Side-chain replacements in an antibody Fv against an ArsR family regulator

The starting design is an antibody Fv that sits against a largely helical patch and neighbouring loops of its target, an ArsR family transcriptional regulator from Propionibacteriales. Every structure and binding outcome described here is a computational prediction, and none is measured.

Target sequence: MPKPLPVIELAPAGGACCAPLADAPLTAEQAEELAVRLKAIADPTRLRLLSLMLASPGMQACTCDLTEPLGLTQPTITHHLRKLAAAGLVVPERRVGNFTYYRVVSDALTGLAGIFAPVTAT

Starting design: VH: QVQLRESGPGLVKPSQTLSLTCTVSGDSIITDESFWNWIRQRPGRGLEWIGYIYYSGDTDYNPSLRSRIAISLETAKNQLSLRLSSVSAADTAIYYCARASLGDDGDKGGAALDFWGQGTLVTVSS VL: DIQMTQSPSSLSASVGDRVTITCRASHNIRKYLNWYQQKPGKAPKLLIYAASRLQSGVPSRFSGSGSRTDFTLTISSLQPEDFAAYYCQQNLKWPYTFGQGTRLEIK

A model of the two together, with the target as the first chain:
């Protein structure tokens, strides 16, 4: 009997992903989960949101600070932040009036960045 | 075609809680491309936005009413609801529910209120 | 909150007239200004979004212009069904806010 392909344990919860693809073939379920996360960042507005937040103190911004640099409305920015949050890439921290502060989840981004790496020692 | 319809009691006594339901047909309230709003029109006062709910359950409210408002989803019935506590005569109004459309990526138009229910009159009187 | 001020509050006009209604925002709202029509006993209906974009199914005699703080709704040739109340509304930021309305009456 041919030896079954090894199964890689997924990264811990908390919005993190993801073992490198080079380590083992994904199951259908793993591929679906990863595709949802990748689709969340495959958008020019969401990339610009992440870029602005990463450049900000504490890697966070309120929705009020993002309307001007992006030229978008608060509802539109909030919509994009919710898509990123559903993928575990940002989290809501607190609310001030009508505005929510979101913070980037650094480990989640680092985890996604690593999926295309060759098998790594460290 | 999306349609919205408000329902609830037409008369509420002062200090009680006003409760309204909005039934959505022709579309699902479980969508990330829209959010669902309550608006009221008090006599002689024009239109006032009350708040919204997103399909995830996230809400935000007009600061003038925030302490008295709760908006929620009834997903099994494809409905949203409004509760307004401690009402007075100043809360007498026509109440509307309305959709704000974000579109596929949320960039176009910025979520105008594109579909409205026909409205329901609520009178607050002893 | 962003305050919206409409002018005039009421207007009398005849069928065939060109009418304009103005709306001023207290803050720069870029293009994020909408216009609604409300006939007696009916819900508001979206006419114009993003300052100048015509909503589907709205007659081409309606047009919108403006940016930043000053906006105009124009009806190029008034029809009998256009006698209604008109509201501007900003959707740059929550809370959404409306102008006080302009009532357009038959002369």
């Amino acid at each position: 009997m041919p030896k079954p392909l090894p199964v890689i344990e997924l990264a811990p919860a908390g919005g993190a992903c993801c073992a490198p693809l080079a380590d083992a073939p994904l199951t259908a379920e793993q591929a679906e989960e990863l595709a949802v996360r990748l689709k969340a960042i495959a958008d020019p507005t969401r990339l610009r949101l992440l870029s602005l937040m990463l450049a900000s103190p504490g890697m966070q911004a309120c929705t009020c600070d993002l309307t001007e640099p992006l030229g978008l409305t608060q509802p539109t920015i909030t919509h994009h932040l919710r898509k990123l949050a559903a993928a575990g890439l940002v989290v809501p921290e607190r609310r001030v009036g009508n505005f929510t502060y979101y913070r980037v989840v650094s480990d989640a981004l680092t985890g996604l960045a690593g999926i295309f790496a060759p098998v790594t020692a460290t | 075609q999306v349609q919205l319809r408000e329902s609830g009691p037409g008369l509420v006594k002062p200090s009680q809680t006003l409760s309204l339901t909005c039934t959505v047909s022709g579309d699902s309230i479980i969508t990330d491309e829209s959010f669902w709003n309550w608006i009221r029109q008090r006599p002689g006062r024009g239109l006032e936005w009350i708040g919204y709910i997103y399909y995830s359950g996230d809400t935000d409210y007009n600061p003038s009413l925030r302490s008295r408002i709760a908006i929620s989803l009834e997903t099994a019935k494809n409905q949203l609801s409004l509760r307004l506590s401690s009402v007075s005569a100043a809360d007498t109004a026509i109440y509307y529910c309305a959709r704000a459309s974000l579109g596929d990526d949320g960039d176009k138009g910025g979520a105008a209120l594109d579909f409205w229910g026909q409205g329901t009159l609520v009178t607050v009187s002893s | 909150d962003i305050q919206m001020t409409q002018s005039p509050s009421s207007l009398s006009a005849s069928v065939g007239d060109r009418v304009t209604i103005t709306c001023r925002a207290s803050h720069n709202i870029r293009k994020y200004l909408n216009w609604y029509q409300q006939k007696p006993g009916k819900a508001p209906k979206l006419l114009i979004y993003a300052a100048s974009r015509l909503q589907s199914g709205v007659p081409s005699r309606f047009s919108g212009s403006g940016s930043r703080t000053d906006f105009t709704l124009t009806i190029s040739s008034l029809q009998p069904e256009d006698f209604a109340a008109y509201y501007c509304q900003q959707n740059l930021k929550w809370p959404y806010t409306f102008g006080q309305g302009t009532r357009l009456e038959i002369k």

Numbering is sequential along each chain. Binder residues are labelled VH or VL, and unlabelled residues belong to the target. Initially, VH Phe35, VH Leu102, VL Trp94 and VL Tyr96 gather around target Pro75, while VH Asp32, VH Asp58 and VH Asp60 form salt bridges with Lys83, Arg82 and Arg95, respectively. Each trial alters the best design so far, the incumbent.

In trial 1, VH Phe35→Leu with VH Gly106→Asp is likely an improvement. The glycine offers only a backbone hydrogen bond to Thr76, whereas the aspartate lies against Leu72 and hydrogen-bonds to Thr76 and the Thr73 backbone. The leucine only grazes Pro75 and Arg82. Elsewhere, VH Asp104 gains a backbone hydrogen bond to His80 but approaches the like-charged Asp43, and VH Asp32 loses its salt bridge. A carboxylate plausibly suits the hydrogen-bond donors of the threonines, although neither replacement is isolated. Both are carried forward.

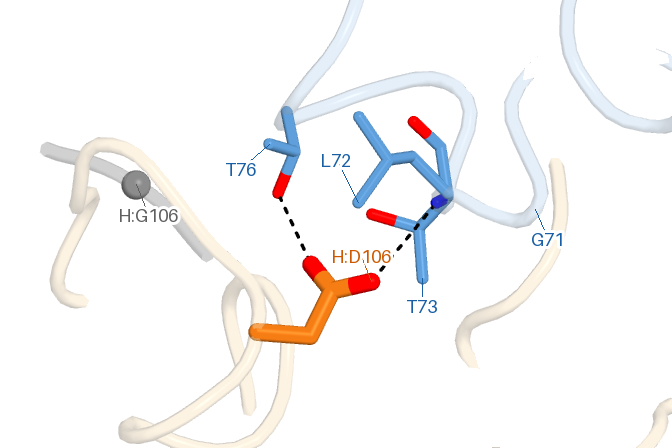
VH Gly106→Asp beside target Gly71, Leu72, Thr73 and Thr76, with the old side chain gray, the new one orange and target residues blue. Each close-up shows one of several predicted models, with close polar atoms joined by dashes; the description keeps to bonds found in a majority of the models.

With VH Tyr52→Gln and VL Pro95→Trp in trial 2, the modelled binder appears to bind much less tightly. The tyrosine rests against Arg82 and hydrogen-bonds to it, while the shorter glutamine makes no lasting contact. The new tryptophan reaches Phe99, but its neighbour VL Trp94 loses a backbone hydrogen bond to Gln74, perhaps because the proline helps shape that loop.

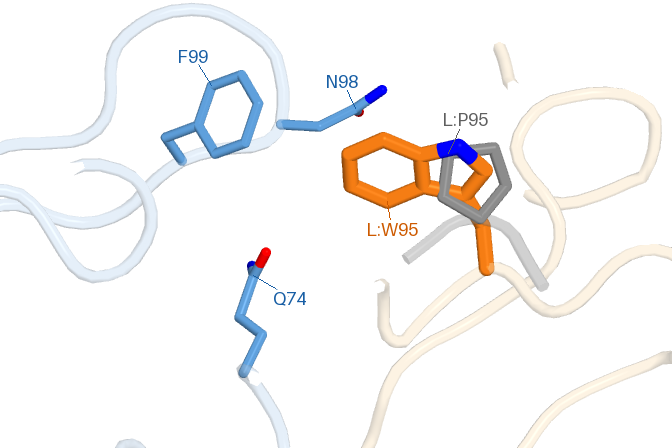
VL Pro95→Trp with target Gln74, Asn98 and Phe99.

Trial 3, VH Leu35→Phe with VL Arg30→Ile, can be thought of as a large downgrade to predicted binding. It restores the original ring near Pro75 and exchanges an arginine lying against Gly71 for a branched, nonpolar side chain. The variant cannot be placed reliably on the target, so contacts cannot explain the result.

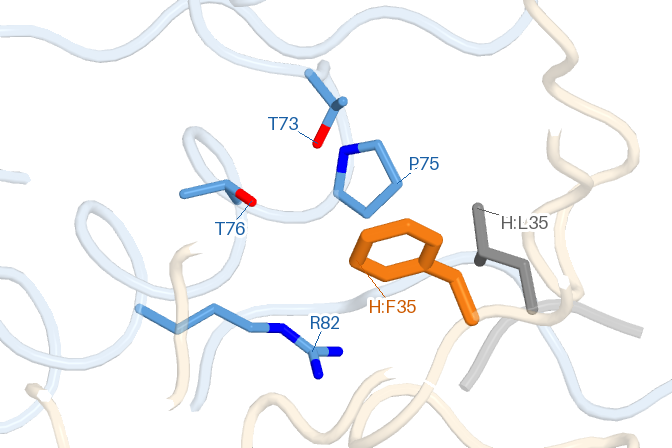
VH Leu35→Phe with target Thr73, Pro75, Thr76 and Arg82.

The trial 4 variant, VH Asp60→Gly with VH Tyr61→Glu, is predicted to associate far less readily than the incumbent. Glycine gives up the salt bridge to Arg95, and the tyrosine's backbone hydrogen bond to Asn98 fades to a glancing contact with glutamate. The binder shifts, and VH Tyr52 loses its hydrogen bond to Arg82, suggesting that this stretch of CDR-H2 helps position its neighbours.

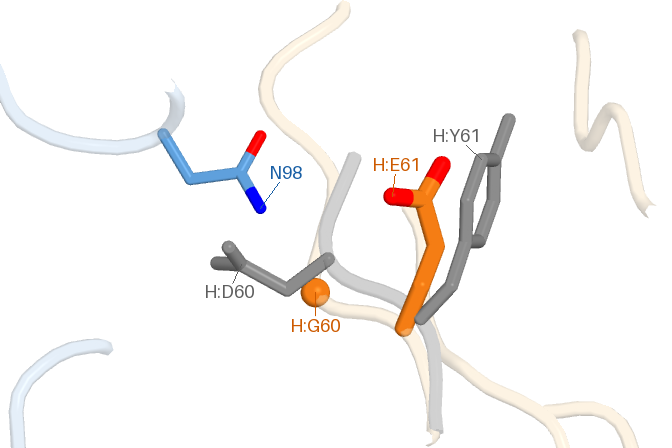
VH Asp60→Gly and VH Tyr61→Glu with target Asn98.

With VH Ser56→Asp, VH Ala111→Leu and VL Lys93→Tyr in trial 5, predicted affinity falls. VH position 56 has no steady contact before or after. The alanine's contact with Pro75 and the lysine's with Thr67 both vanish, and VH Leu102 also leaves Pro75. Leucine may be too bulky for the alanine's place, though the trial does not separate the three replacements.

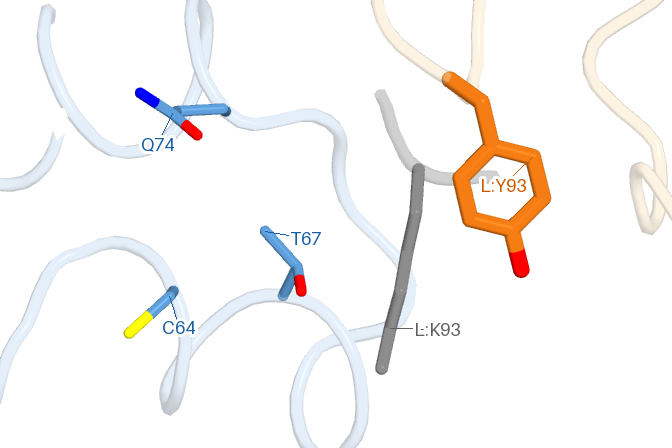
VL Lys93→Tyr with target Cys64, Thr67 and Gln74.

In trial 6, VH Tyr54→Pro with VL Lys93→His is likely a major setback. Proline scarcely reaches Arg82, against which the tyrosine rests, and VH Tyr52 loses its hydrogen bond to that arginine. Histidine trades the Thr67 contact for faint ones with Gln74 and Phe99. Aromatic rings pair well with arginine's flat guanidinium group, so losing one may contribute.

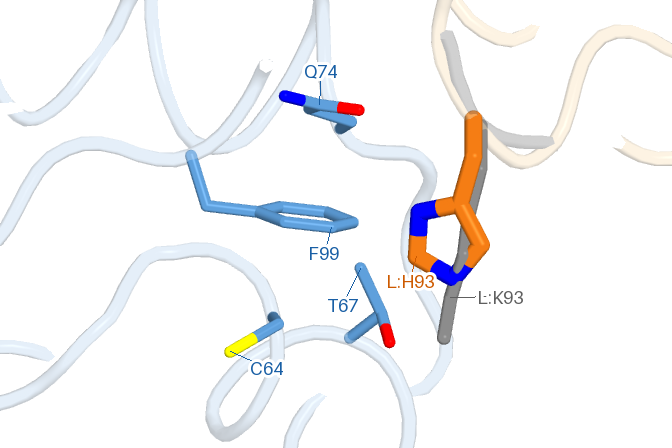
VL Lys93→His with target Cys64, Thr67, Gln74 and Phe99.

With VH Leu35→Phe and VH Asp60→Glu in trial 7, the binder is predicted to hold the target far less tightly. Glutamate keeps the charge that pairs with Arg95 but adds a methylene group. No dependable pose emerges, leaving it unclear whether the extra length or the restored ring is responsible.

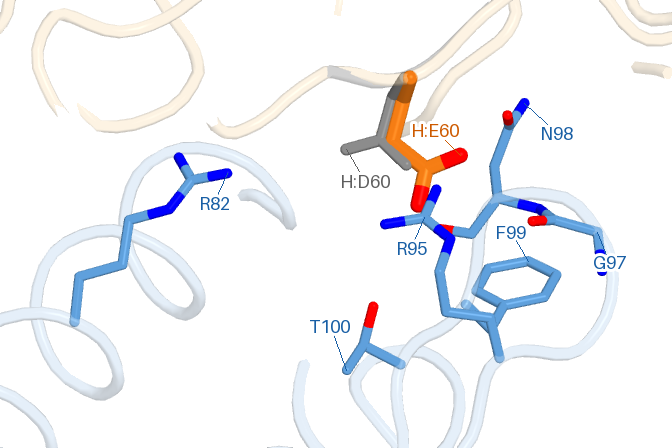
VH Asp60→Glu with target Arg82, Arg95 and Gly97 through Thr100.

Trial 8 combines VH Leu35→Phe, VL Arg30→Glu and VL Lys93→Arg, and amounts to a severe downgrade to computed binding. The binder adopts a different pose, in which phenylalanine meets Pro75 and Thr78. Glutamate loses the contact with Gly71, whose backbone now accepts a hydrogen bond from the new arginine. These contacts apparently do not compensate for abandoning the incumbent's arrangement.

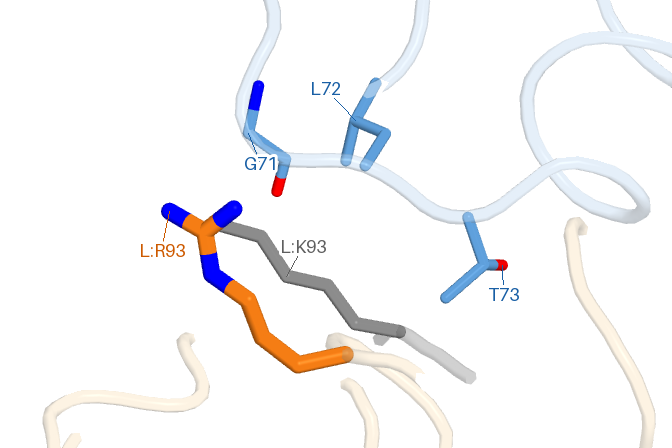
VL Lys93→Arg with target Gly71, Leu72 and Thr73.

Carrying VL Trp94→Arg and VL Tyr96→Ser, the trial 9 variant is expected to associate much less readily. In the incumbent, tryptophan covers Gln74, Pro75, Thr78 and Asn98, and tyrosine also touches Pro75. The variant has no trustworthy pose, but a charged chain and a small polar one are probably poor substitutes for rings around a proline.

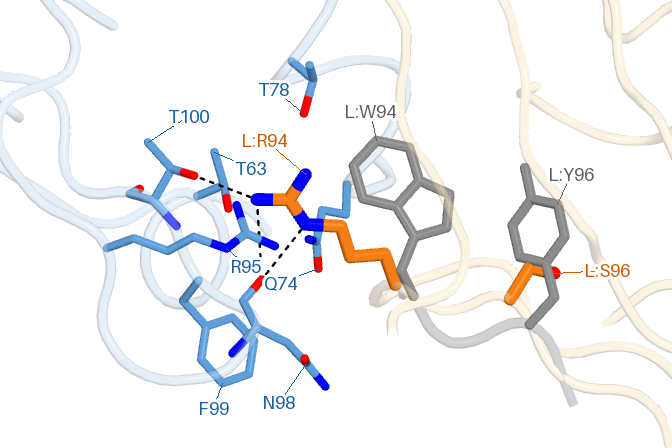
VL Trp94→Arg and VL Tyr96→Ser with target residues including Gln74, Thr78, Arg95, Asn98 and Phe99.

With VH Tyr54→Met and VH Asp104→Ser in trial 10, computed affinity falls steeply. The binder shifts, and methionine lies against Thr78 and His79 instead of Arg82. Serine loses the aspartate's contacts with His80 and its salt bridge to Lys83. Any relief from removing a negative charge near Asp43 seems outweighed by the combined losses.

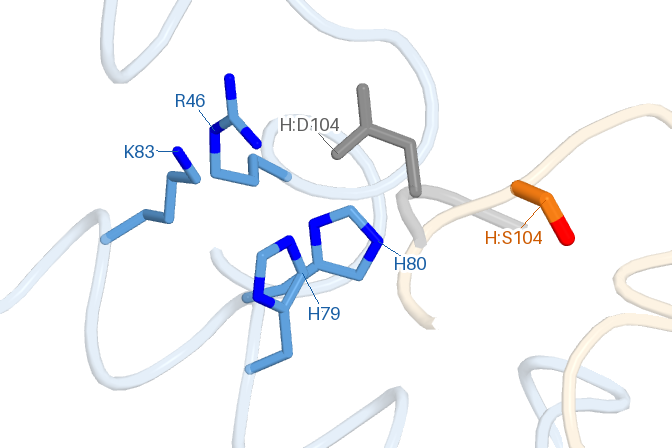
VH Asp104→Ser with target Arg46, His79, His80 and Lys83.

In trial 11, the combination of VH Ser56→Asp, VH Ser101→Ile and VL Lys93→Tyr is likely an improvement. Where lysine simply rests on Thr67, tyrosine fits against Cys64, Thr67, Gln74 and Phe99 and hydrogen-bonds to Thr67 and the Cys64 backbone. A ring bearing a hydroxyl appears to suit this partly polar surface. Elsewhere, VH Asp58 takes over the Arg95 salt bridge from VH Asp60, which gains a hydrogen bond to Asn98.

Neither replaced VH position has a steady target contact before or after. Yet the same tyrosine fails to engage in trial 5, which also includes VH Asp56, so its fit may depend on retaining VH Ala111, on an indirect effect of VH Ile101, or on both. All three replacements enter the new incumbent.

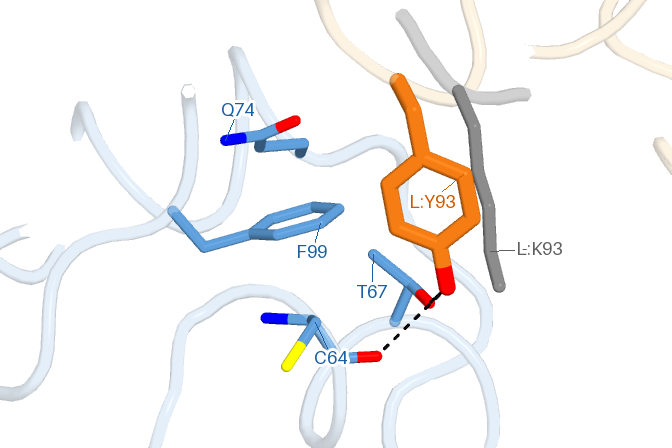
VL Lys93→Tyr with target Cys64, Thr67, Gln74 and Phe99.

With VH Leu102→Lys and VH Gly103→Ser in trial 12, the modelled binder appears to bind far less tightly. The leucine sits against Pro75 and His79, and the glycine skims Thr76 and His79. Charge at a nonpolar contact or reduced loop flexibility could be costly, but the variant's placement is too uncertain to tell.

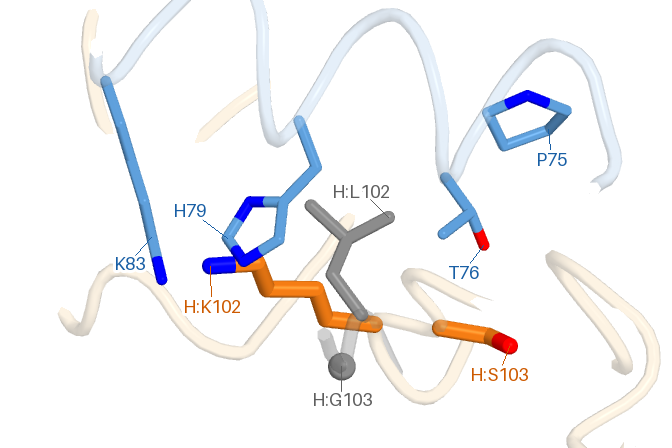
VH Leu102→Lys and VH Gly103→Ser with target Pro75, Thr76, His79 and Lys83.

Trial 13, comprising VH Asp58→Asn, VL Arg30→Ser and VL Trp94→Asn, can be read as a large downgrade to predicted binding. Neutral VH Asn58 touches Arg82 but forfeits salt bridges to Lys3, Arg82 and Arg95. Serine loses the arginine's hydrogen bonds to the Thr67 and Leu72 backbones. VL Asn94 keeps the backbone hydrogen bond to Gln74 but no longer covers Pro75 or Thr78. Any of these losses could matter.

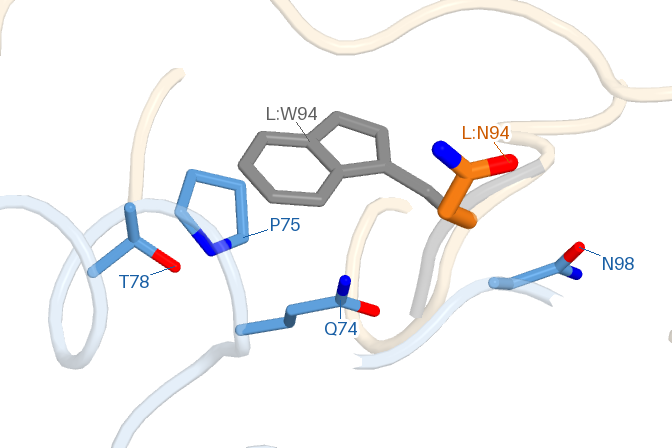
VL Trp94→Asn with target Gln74, Pro75, Thr78 and Asn98.

The trial 14 variant, with VH Asp32→Asn, VH Asp105→Asn and VH Gly110→Tyr, is predicted to associate far less readily than the incumbent. All three original residues make only marginal contacts. The asparagines lose even these, and tyrosine merely brushes Thr73. The binder shifts, breaking the VH Tyr52 hydrogen bond to Arg82 and the VH Asp58 salt bridge to Arg95. The direct contacts explain little, so lost negative charge or altered loop shape may be responsible.

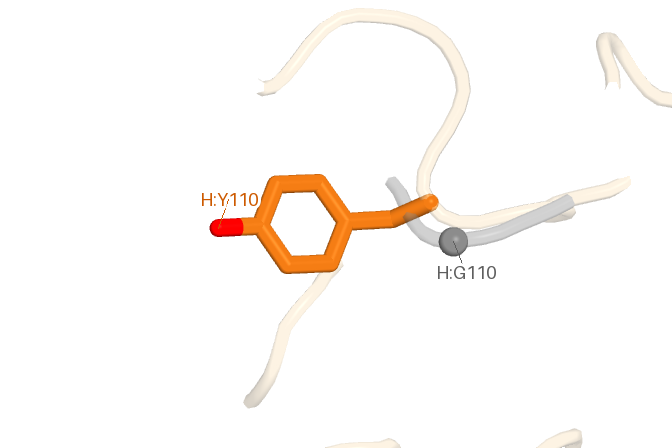
The VH Gly110→Tyr replacement in close-up.

The best design overall is that of trial 11, which is predicted to bind far better than the start. It carries VH Phe35→Leu, VH Ser56→Asp, VH Ser101→Ile, VH Gly106→Asp and VL Lys93→Tyr.

Final design: VH: QVQLRESGPGLVKPSQTLSLTCTVSGDSIITDESLWNWIRQRPGRGLEWIGYIYYDGDTDYNPSLRSRIAISLETAKNQLSLRLSSVSAADTAIYYCARAILGDDDDKGGAALDFWGQGTLVTVSS VL: DIQMTQSPSSLSASVGDRVTITCRASHNIRKYLNWYQQKPGKAPKLLIYAASRLQSGVPSRFSGSGSRTDFTLTISSLQPEDFAAYYCQQNLYWPYTFGQGTRLEIK

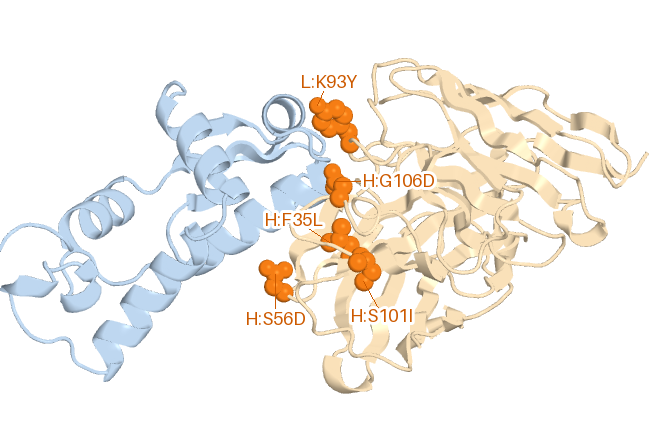
The final complex, with the target pale blue, the binder pale orange and side chains that differ from the start as orange spheres.

The predictions favor a binder that surrounds target Pro75 with aromatic VL Trp94 and VL Tyr96, nonpolar VH Leu102 and small VH Ala111. Around this core, they favor aspartates at VH 58, 60 and 104 for the target's lysines and arginines, and tyrosines at VH 52 and 54 against Arg82. Hydrogen bonds complete the interface, from VH Asp106 to Thr73 and Thr76, from VL Arg30 to the target backbone, and from VL Tyr93 to Cys64 and Thr67.

They disfavor removing those rings or negative charges, placing charge or extra bulk beside Pro75, and restoring phenylalanine in place of VH Leu35. Because every trial combines replacements, these preferences are inferences, firmer for the interface as a whole than for any single position.